Target, a YbaK/aminoacyl-tRNA synthetase-associated domain-containing protein from the Bacteroidota/Chlorobiota group: MPISEKLQKLLQEEKVKYEILPHPKAYTAQEVAHSLHTSGKQCAKAVIITVDGKYHMAVIPAHHKVNLQKIKDILKAIDIKLAKEDDLRTLFPDSELGAEPAMGNLYNMPVLIAWQLAEKEEIIFNAGSHTECIKMNYKDYEKITKPIVGDISDIPL

Starting antibody Fv: VH: EVQLVQSGAEVKKPGESLKISCKGSGYSFTNDWIGWVRQMPGEGLEWLGIIFPGNSYTKYSPSFQGQVTISVDKSINTAYLHWSSLKASDTAMYFCARMGIYPDGGGNYYYALDPWGQGTLVTVSS VL: EIQMTQSPSTLSASVGDRVTITCRASQSVDDDLAWYQQKPGKAPKLLIYKASNLESGVPSRFSASGSGTEFTLTISGLQPDDFATYYCQQAYGLEFAFGQGTKVEIK

Backbone model:
């Protein structure tokens, strides 16, 4: 199934407007943005981390890298790590690796979101595959996922 | 102890500029949001906006967008509320508050305004 | 933007009374609701977080409940120190909204 069953069910139950955006197979924010005829600035990715032993989802611009130290400081955490690839297969059985939906509430994960995404009117993220995205209003996204907004990523060198 | 100490009361005329301050101590100033709240005489609390001092990212209430400016000087752990041209309707008590992030005990987080500054009374009259 | 409506606006009560204040949200806020107490000339003080949890140092005569769109704050056995104005607040996200307040006055 090209879109997560959990994702579809949630959005329908919440009765929010969303758009499914099919596109040719793409792995980078620039490829997705080109295929969707968008700037890519609304394109987000989910990075799974552990914070003091608990899974959290960091939602950042697709062309950024997560900054674990910034998150550690915001949450006043003791220990923070990237999740292992094997863990991702268990946590996201209905998604391709690297295409996990940016909706941590579906997976009982607190969501942190980069402030750059929070200032946009819309957010775009992978819908469980590298060929489909969801686009939705950011305020609806924020209401559903209840993220902690902060400075949590960097533009890579 | 975590404290927010605000600048003193102001008496101004319409059209004058004003900048009031909120100095934080006892915590990492750059890592928690600072919010500004207005209370008009005899009325309730109204949100004005918030700022993240670490990078100066600012978000305003739609009702106050363009009417005030929120800023920080993180070298002295101080947030500011600034009017370029005061109106009589700006007469109010103004509070700053730390918008802290706390674990909720169920594996998630919540925001709360704690502590608050003592307030700054601004009076604008001809 | 979420609107928070409190009732009543003013409440007269005697020491020892049980009082209940209600707060309604224009749309669901789940349990992301806080309650504040404000005495004249003072800054507000956090009483309740996440709809029902007492902040440290808050007397046990205060209790709160609710989720979604309807919330209550209850004071069981009102004390002289409790005569104040109480505000509910939508306590999630970067935008927050207060109820208009409920003044609890001595009868």
């Amino acid at each position: 199934m090209p879109i997560s069953e959990k994702l579809q069910k949630l959005l329908q139950e919440e009765k929010v407007k969303y758009e499914i955006l099919p596109h040719p197979k793409a792995y980078t924010a620039q490829e997705v943005a080109h295929s969707l005829h968008t700037s890519g600035k609304q394109c987000a990715k989910a990075v799974i981390i552990t914070v003091d032993g608990k899974y959290h989802m960091a939602v950042i611009p697709a062309h950024h890298k997560v900054n674990l130290q910034k998150i550690k400081d915001i949450l006043k955490a003791i220990d923070i790590k990237l999740a292992k690839e094997d863990d991702l297969r268990t946590l996201f059985p209905d998604s391709e690796l690297g295409a996990e939906p940016a909706m941590g509430n579906l997976y009982n994960m607190p969501v942190l979101i980069a402030w750059q995404l929070a200032e946009k009117e819309e957010i775009i993220f992978n819908a469980g595959s590298h060929t489909e995205c969801i686009k939705m209003n950011y305020k609806d996204y924020e209401k559903i996922t209840k993220p902690i907004v902060g400075d949590i990523s960097d533009i890579p060198l | 102890e975590v404290q927010l100490v605000q600048s003193g009361a102001e008496v101004k005329k319409p059209g004058e500029s004003l900048k009031i301050s909120c100095k934080g101590s006892g915590y990492s100033f750059t890592n928690d949001w600072i919010g500004w709240v207005r209370q008009m005489p005899g009325e309730g609390l109204e949100w004005l906006g918030i700022i993240f001092p670490g990078n100066s990212y600012t978000k305003y209430s739609p009702s106050f967008q363009g009417q005030v400016t929120i800023s920080v000087d993180k070298s002295i752990n101080t947030a500011y509320l600034h009017w370029s041209s005061l109106k009589a309707s700006d007469t109010a008590m103004y509070f700053c508050a730390r918008m802290g992030i706390y674990p909720d005990g169920g594996g998630n987080y919540y925001y709360a305004l704690d502590p608050w500054g003592q307030g700054t009374l601004v009076t604008v009259s001809s | 933007e979420i609107q928070m409506t409190q009732s009543p606006s003013t409440l007269s009560a005697s020491v020892g009374d049980r009082v209940t204040i209600t707060c309604r949200a224009s749309q669901s806020v789940d349990d992301d609701l806080a309650w504040y107490q404000q005495k004249p000339g003072k800054a507000p003080k956090l009483l309740i977080y996440k709809a029902s949890n007492l902040e440290s140092g808050v007397p046990s005569r205060f209790s709160a409940s609710g989720s979604g769109t309807e919330f209550t704050l209850t004071i069981s056995g009102l004390q002289p120190d409790d005569f104040a104005t109480y505000y509910c607040q939508q306590a999630y996200g970067l935008e927050f909204a207060f109820g208009q307040g409920t003044k609890v006055e001595i009868k």

Numbering runs sequentially along each chain. Binder residues are marked VH or VL, and all others are the target's. Every structure and binding effect here is a computed estimate that experiments would have to confirm.

The site centres on a target strand containing I148, V149 and G150. Around it lie the helical residues L75, W115 and E119, the strand residue H56, and the loop residues K76, P110, K146 and D151. Each variant is built on and compared with the incumbent, the best design so far, which is initially the starting Fv.

## Variant 1

Q: Imagine a binder differing from the incumbent only by VH Y57F + VH I101L. How does its affinity compare?

A: It is predicted to be higher, and both changes carry forward. In CDR-H2, VH F57 keeps the tyrosine's contacts with W115 and E119 and adds A118, so shedding the hydroxyl may suit this partly nonpolar patch. In CDR-H3, VH L101 rests on I148, as isoleucine does. The gain, which neither change can claim alone, comes despite VH Y111 losing its contact with I148 and its hydrogen bond to the V149 backbone.

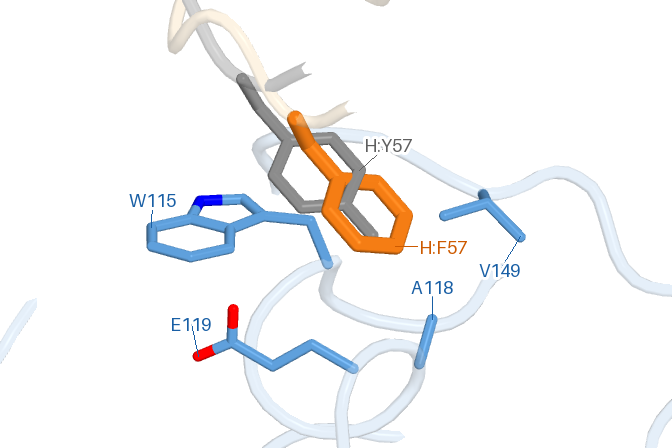
VH Y57F beside W115, A118, E119 and V149, with the old side chain gray, the new one orange and target residues blue. Each close-up shows one of several predicted models, with close polar atoms joined by dashes; the text goes by what most predictions agree on, which may be fewer bonds.

## Variant 2

Q: How is binding affected by VH F57Q + VL D30Y?

A: Very negatively, by prediction, and no reliable complex emerges. Glutamine replaces the ring lying against W115, A118 and E119, while tyrosine removes the CDR-L1 charge that pairs with K146. Either loss could be responsible.

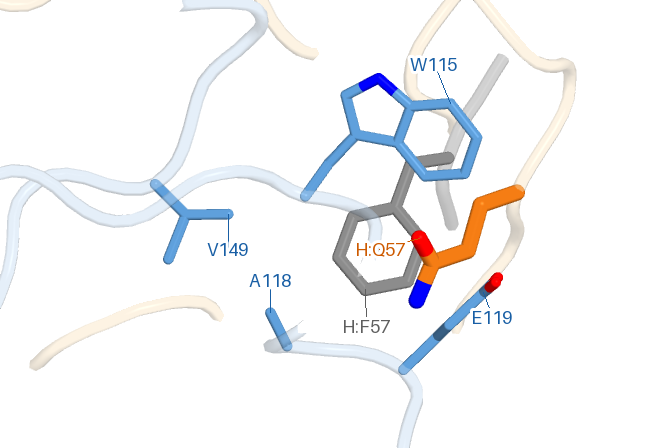
VH F57Q with W115, A118, E119 and V149.

## Variant 3

Q: Does VH L101S + VH G107F + VL L94D weaken or strengthen binding?

A: It greatly weakens predicted binding, leaving the pose uncertain. In the incumbent, VH L101 covers I148 and VL L94 in CDR-L3 covers V149, so two hydrophobic contacts are handed to polar side chains. Phenylalanine may also be too bulky where VH G107 only grazes K54 and P110.

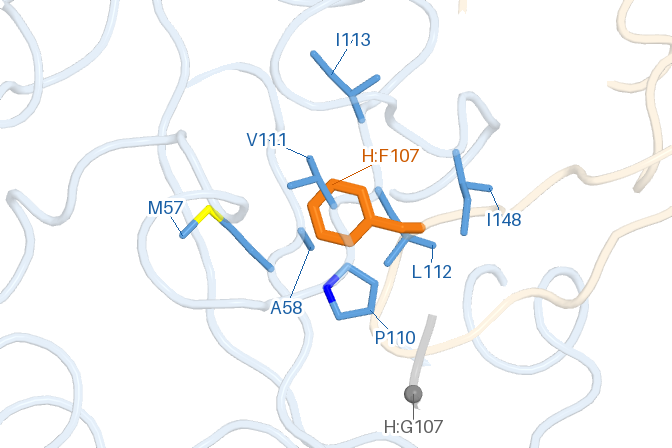
VH G107F laid onto the incumbent's pose, near P110, V111, L112 and I148.

## Variant 4

Q: Suppose we introduce VH D32S + VL D32I. What happens to binding?

A: Predicted binding decreases. VH S32 in CDR-H1 gives up a salt bridge to K76. VL I32 still touches K146 but cannot pair with its charge. The two lost ion pairs are a plausible cause, though their shares are unknown.

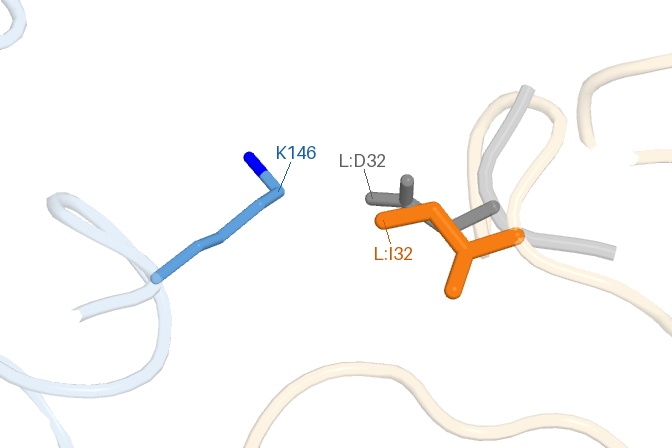
VL D32I beside K146.

## Variant 5

Q: How would affinity compare with VH F57I + VH G107N?

A: Computed affinity is comparable, so the incumbent stays. VH I57 retains W115 but loses A118 and E119, and VH W33 loses a hydrogen bond to the V149 backbone. Meanwhile, VH N107 meets P110 and bonds to the backbone of target N108, and the VH G106 backbone bonds to K54. These gains and losses may cancel.

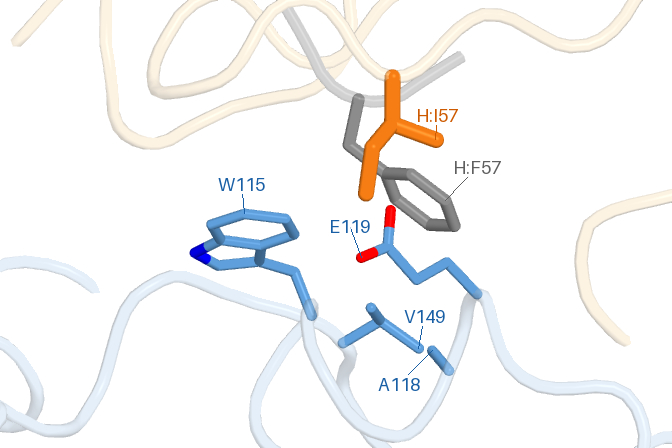
VH F57I with W115, A118, E119 and V149.

## Variant 6

Q: What is the effect of VH F52I + VL D32A?

A: It is strongly negative in the prediction. VH F52 sits against G150, whereas isoleucine only brushes W115, V149 and G150, perhaps because its early branch fits poorly. VL A32 forfeits the K146 salt bridge with no contact in its place.

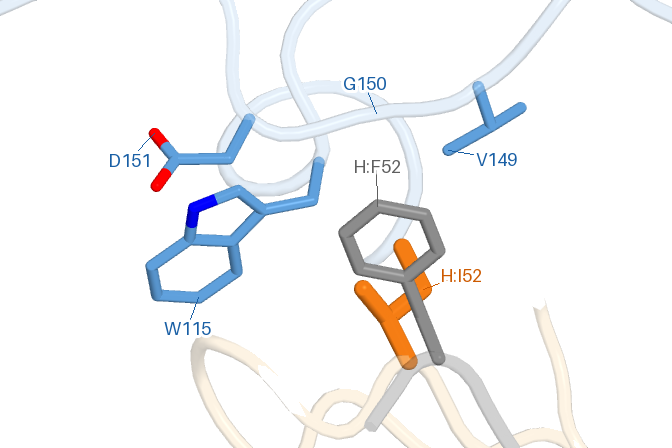
VH F52I near W115, V149, G150 and D151.

## Variant 7

Q: Is binding weaker or stronger with VH F57L + VH K59Y?

A: It is predicted to be much weaker, with no dependable pose. Leucine replaces the ring on W115, A118 and E119, and tyrosine removes the salt bridge from VH K59 to E142. Since isoleucine at VH 57 is tolerated in variant 5, loss of the ring alone is a doubtful explanation.

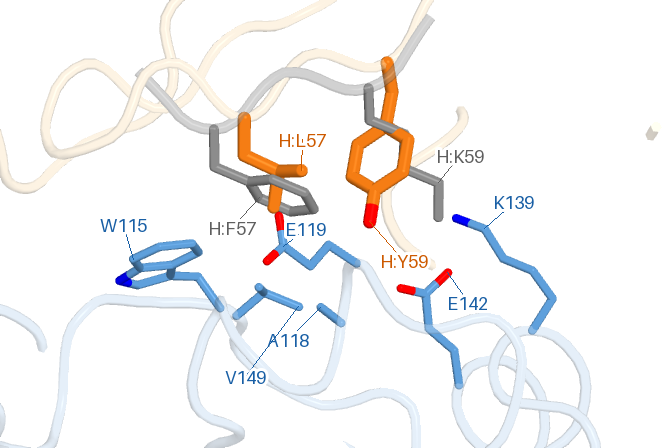
VH F57L + VH K59Y with W115, A118, E119, K139 and E142.

## Variant 8

Q: What happens to binding on introducing VH F52L + VH G54S + VH S56G?

A: Predicted binding increases, and all three changes enter the incumbent. VH L52 keeps G150 and adds W115, while VH S54 supplies a hydroxyl that bonds to D151, where glycine makes no lasting contact. VH 56 stays off the target either way. The new contacts seem to outweigh two lost salt bridges, VH D32 to K76 and VH K59 to E142, which suggests neither is essential.

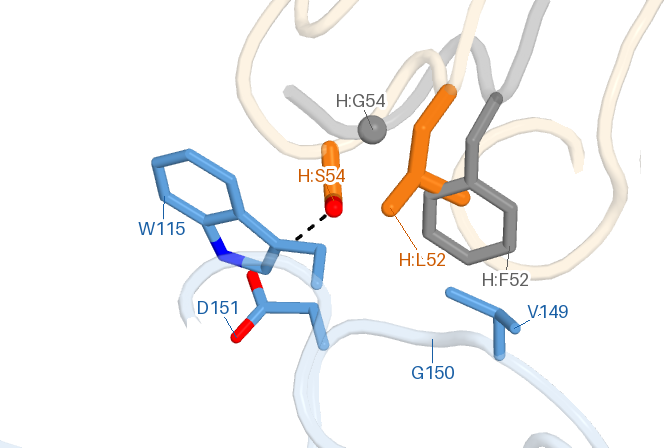
VH F52L + VH G54S with W115, V149, G150 and D151.

## Variant 9

Q: Picture the incumbent with VH D32S + VH W33Y. How does affinity compare?

A: It is expected to be lower. VH Y33 preserves the hydrogen bond to the V149 backbone, but the smaller ring loses tryptophan's packing against that residue. VH S32 gives up what is now only a faint contact with K76. The lost packing may matter, but neither change is tested alone.

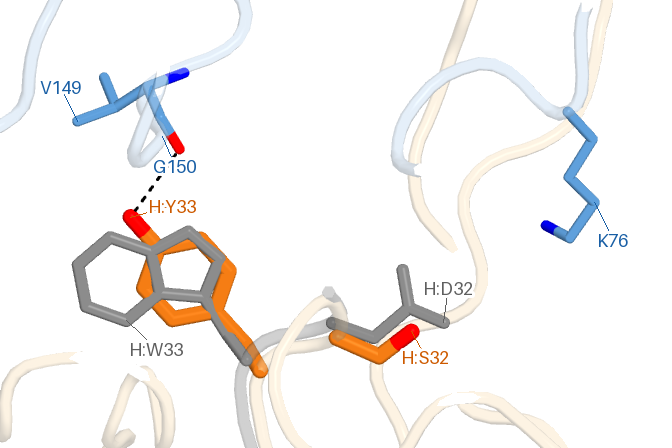
VH W33Y + VH D32S near K76, V149 and G150.

## Variant 10

Q: How does binding respond to VL V29I + VL G93R + VL E95L?

A: Hardly at all in the model, and the incumbent stands. VL 29 is off the target before and after, and VL R93 finds no steady partner where glycine skims E142. VL L95 drops a salt bridge to K139, and VL Y92 loses contact with K143, so these contacts appear dispensable.

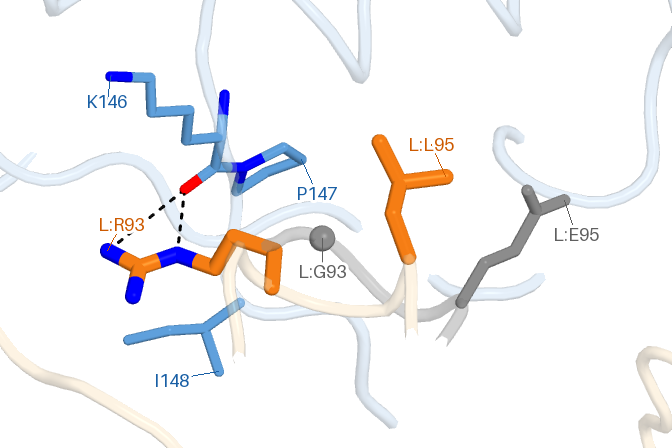
VL G93R + VL E95L near K146, P147 and I148, with the incumbent laid onto the new pose.

## Variant 11

Q: Does VH L101F + VH G107V + VL D30N strengthen or weaken binding?

A: It weakens predicted binding. VH F101 still meets I148, and VH V107 only brushes target N108 and P110. The clearest loss is at VL 30, where neutral asparagine gives up both the salt bridge and close packing with K146. VL Y92 also loses a hydrogen bond to the K143 backbone, and a new one from VH N31 to D73 apparently cannot compensate.

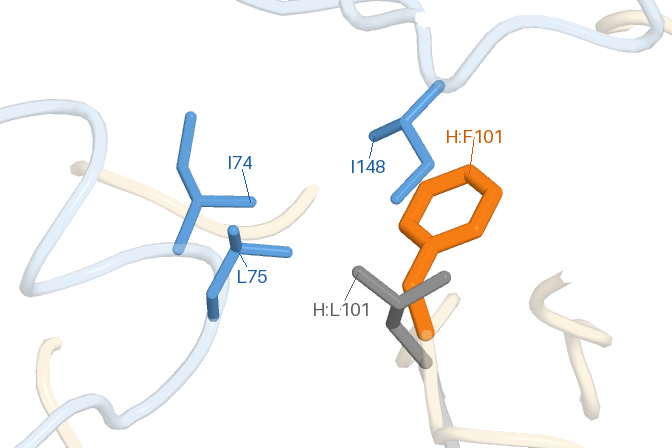
VH L101F with I74, L75 and I148.

## Variant 12

Q: Say we make VH D32E + VH G107R + VH Y109R. Where does binding go?

A: Down, by prediction, even though the longer VH E32 restores a salt bridge to K76 and VH R107 reaches P110. VH R109 keeps the hydrogen bond to H56 and the contacts with L75 and I148, but loses tyrosine's packing on H56 and P110. A flat ring probably fills this largely nonpolar spot better than a flexible, charged chain.

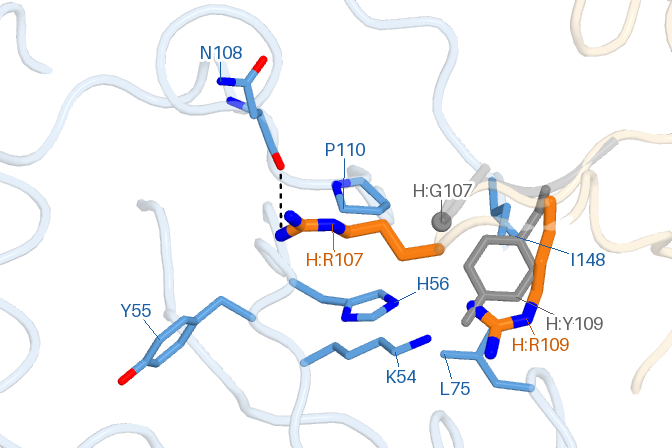
VH Y109R + VH G107R among K54, H56, L75, P110 and I148.

## Variant 13

Q: How does a binder carrying VH F57Q + VL G93K compare in affinity?

A: Its predicted affinity is far lower, and it has no well-defined pose. Glutamine removes the ring from W115 and E119, while lysine replaces a glycine at the fringe of E142. Arginine at VL 93 is tolerated in variant 10, and both variants with VH Q57 fare badly, so suspicion falls on the glutamine.

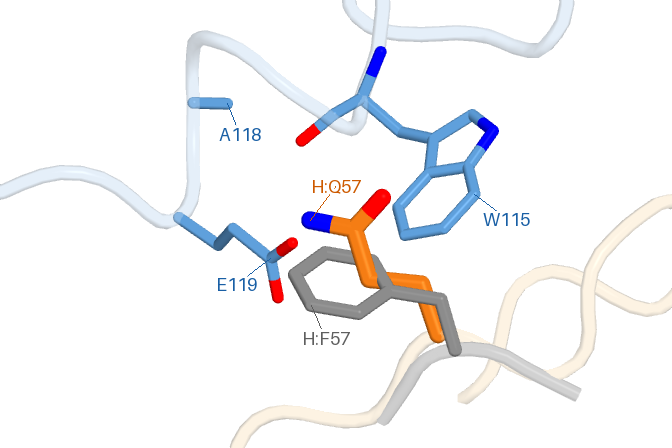
VH F57Q laid onto the incumbent's pose, beside W115, A118 and E119.

## Variant 14

Q: How do VH W33L + VL L94R affect binding?

A: Predicted binding barely moves, and the incumbent remains. VH L33 loses both the hydrogen bond and the packing at V149, and VL R94 leaves V149 for E142. VL Y92 loses its bond to the K143 backbone. Possibly offsetting this, VH F57 regains A118 and VH K59 no longer sits near the like-charged K139. The contacts do not really explain why this is tolerated when variant 9 is not.

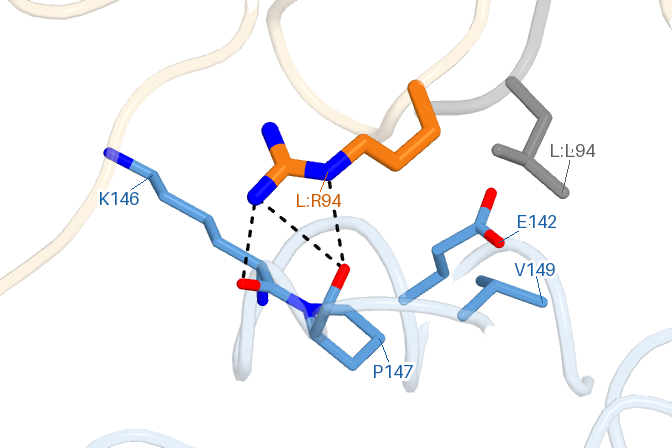
VL L94R with E142, K146, P147 and V149.

## Variant 15

Q: Will VH L101E + VL D30Y + VL D32N weaken or strengthen binding?

A: Modelled binding weakens sharply, and the Fv cannot be placed reliably. Glutamate puts a charge where leucine covers the hydrophobic I148, and both VL aspartates that pair with K146 become neutral. Any of these could contribute.

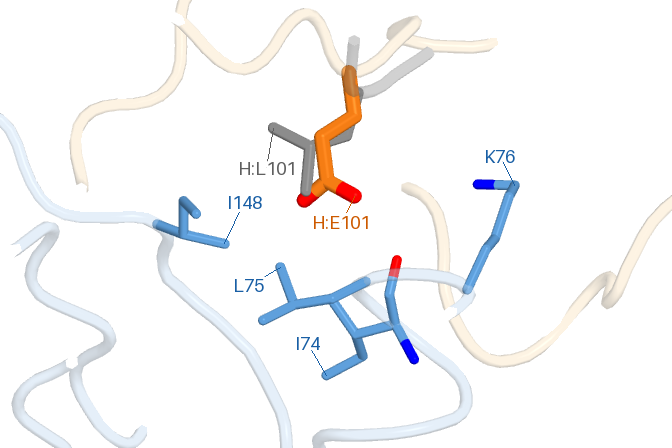
VH L101E laid onto the incumbent's pose, near I74, L75, K76 and I148.

## Variant 16

Q: If we introduce VH N55A + VH P103I, what happens to binding?

A: It rises in the prediction, and both changes are kept. VH A55 lies against W115 as asparagine does, and a methyl group may suit the indole better than a polar amide. VH 103 has no steady contact either way, so any effect there is probably on the shape of CDR-H3. VH F57 picks up A118, while VL Y92 loses its packing and hydrogen bond with K143. The contacts explain the gain only in part.

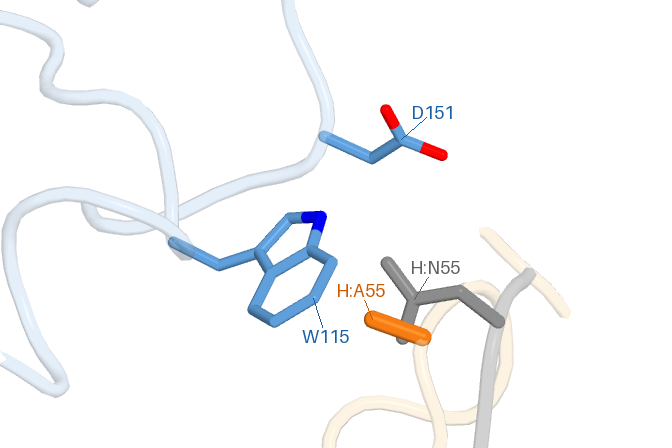
VH N55A beside W115 and D151.

## Variant 17

Q: Imagine changing only VH L52Y + VH A55L. How does affinity compare?

A: It is predicted to be much lower. VH Y52 keeps G150 but loses W115. VH L55 touches W115 and extends to D151, while VH S54 loses both its hydrogen bond and its packing with D151. The two larger side chains may crowd the serine away from its partner.

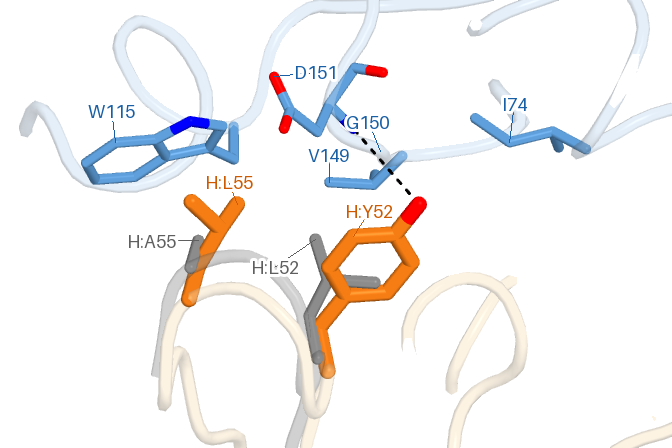
VH L52Y + VH A55L with W115, V149, G150 and D151.

## The best design

Variant 16 is the best overall, with a confidently modelled interface and predicted binding far better than the start's. It carries VH F52L + G54S + N55A + S56G + Y57F + I101L + P103I, with VL unchanged.

Its sequence: VH: EVQLVQSGAEVKKPGESLKISCKGSGYSFTNDWIGWVRQMPGEGLEWLGIILPSAGFTKYSPSFQGQVTISVDKSINTAYLHWSSLKASDTAMYFCARMGLYIDGGGNYYYALDPWGQGTLVTVSS VL: EIQMTQSPSTLSASVGDRVTITCRASQSVDDDLAWYQQKPGKAPKLLIYKASNLESGVPSRFSASGSGTEFTLTISGLQPDDFATYYCQQAYGLEFAFGQGTKVEIK

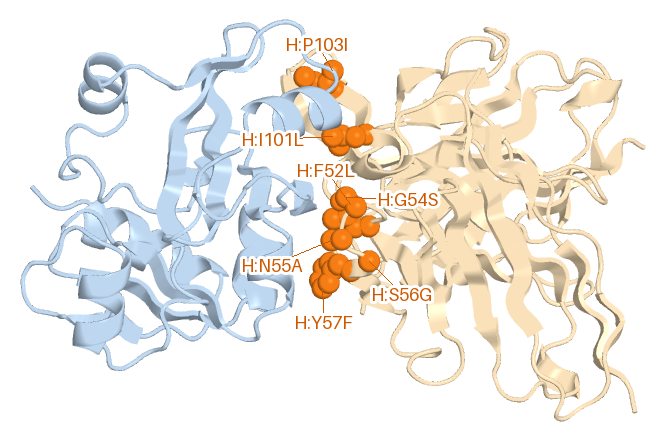
The whole final complex, with the target pale blue, the binder pale orange and side chains that differ from the start as orange spheres.

## What this target wants

Because changes are always tested in groups, preferences at single positions are inferences. Around W115, the predictions favor a closely fitted, nonpolar CDR-H2: leucine at VH 52, alanine at VH 55 and phenylalanine at VH 57, with serine at VH 54 bonding to D151. Around I148, they favor leucine at VH 101 and tyrosine at VH 109, which also spans H56, L75 and P110. VH W33 and VL L94 cover V149, although one joint replacement is tolerated.

Among the charged contacts, K146 appears to matter most. Every variant that removes VL D30 or VL D32 has weaker predicted binding, though only VL D30 shows a steady salt bridge in the final model. Ion pairs with K76, K139 and E142 look more expendable.

The predictions argue against glutamine at VH 57, polar or charged residues at VH 101, arginine at VH 109, enlarging VH 52 and VH 55 together, and neutralizing the acids that face K146.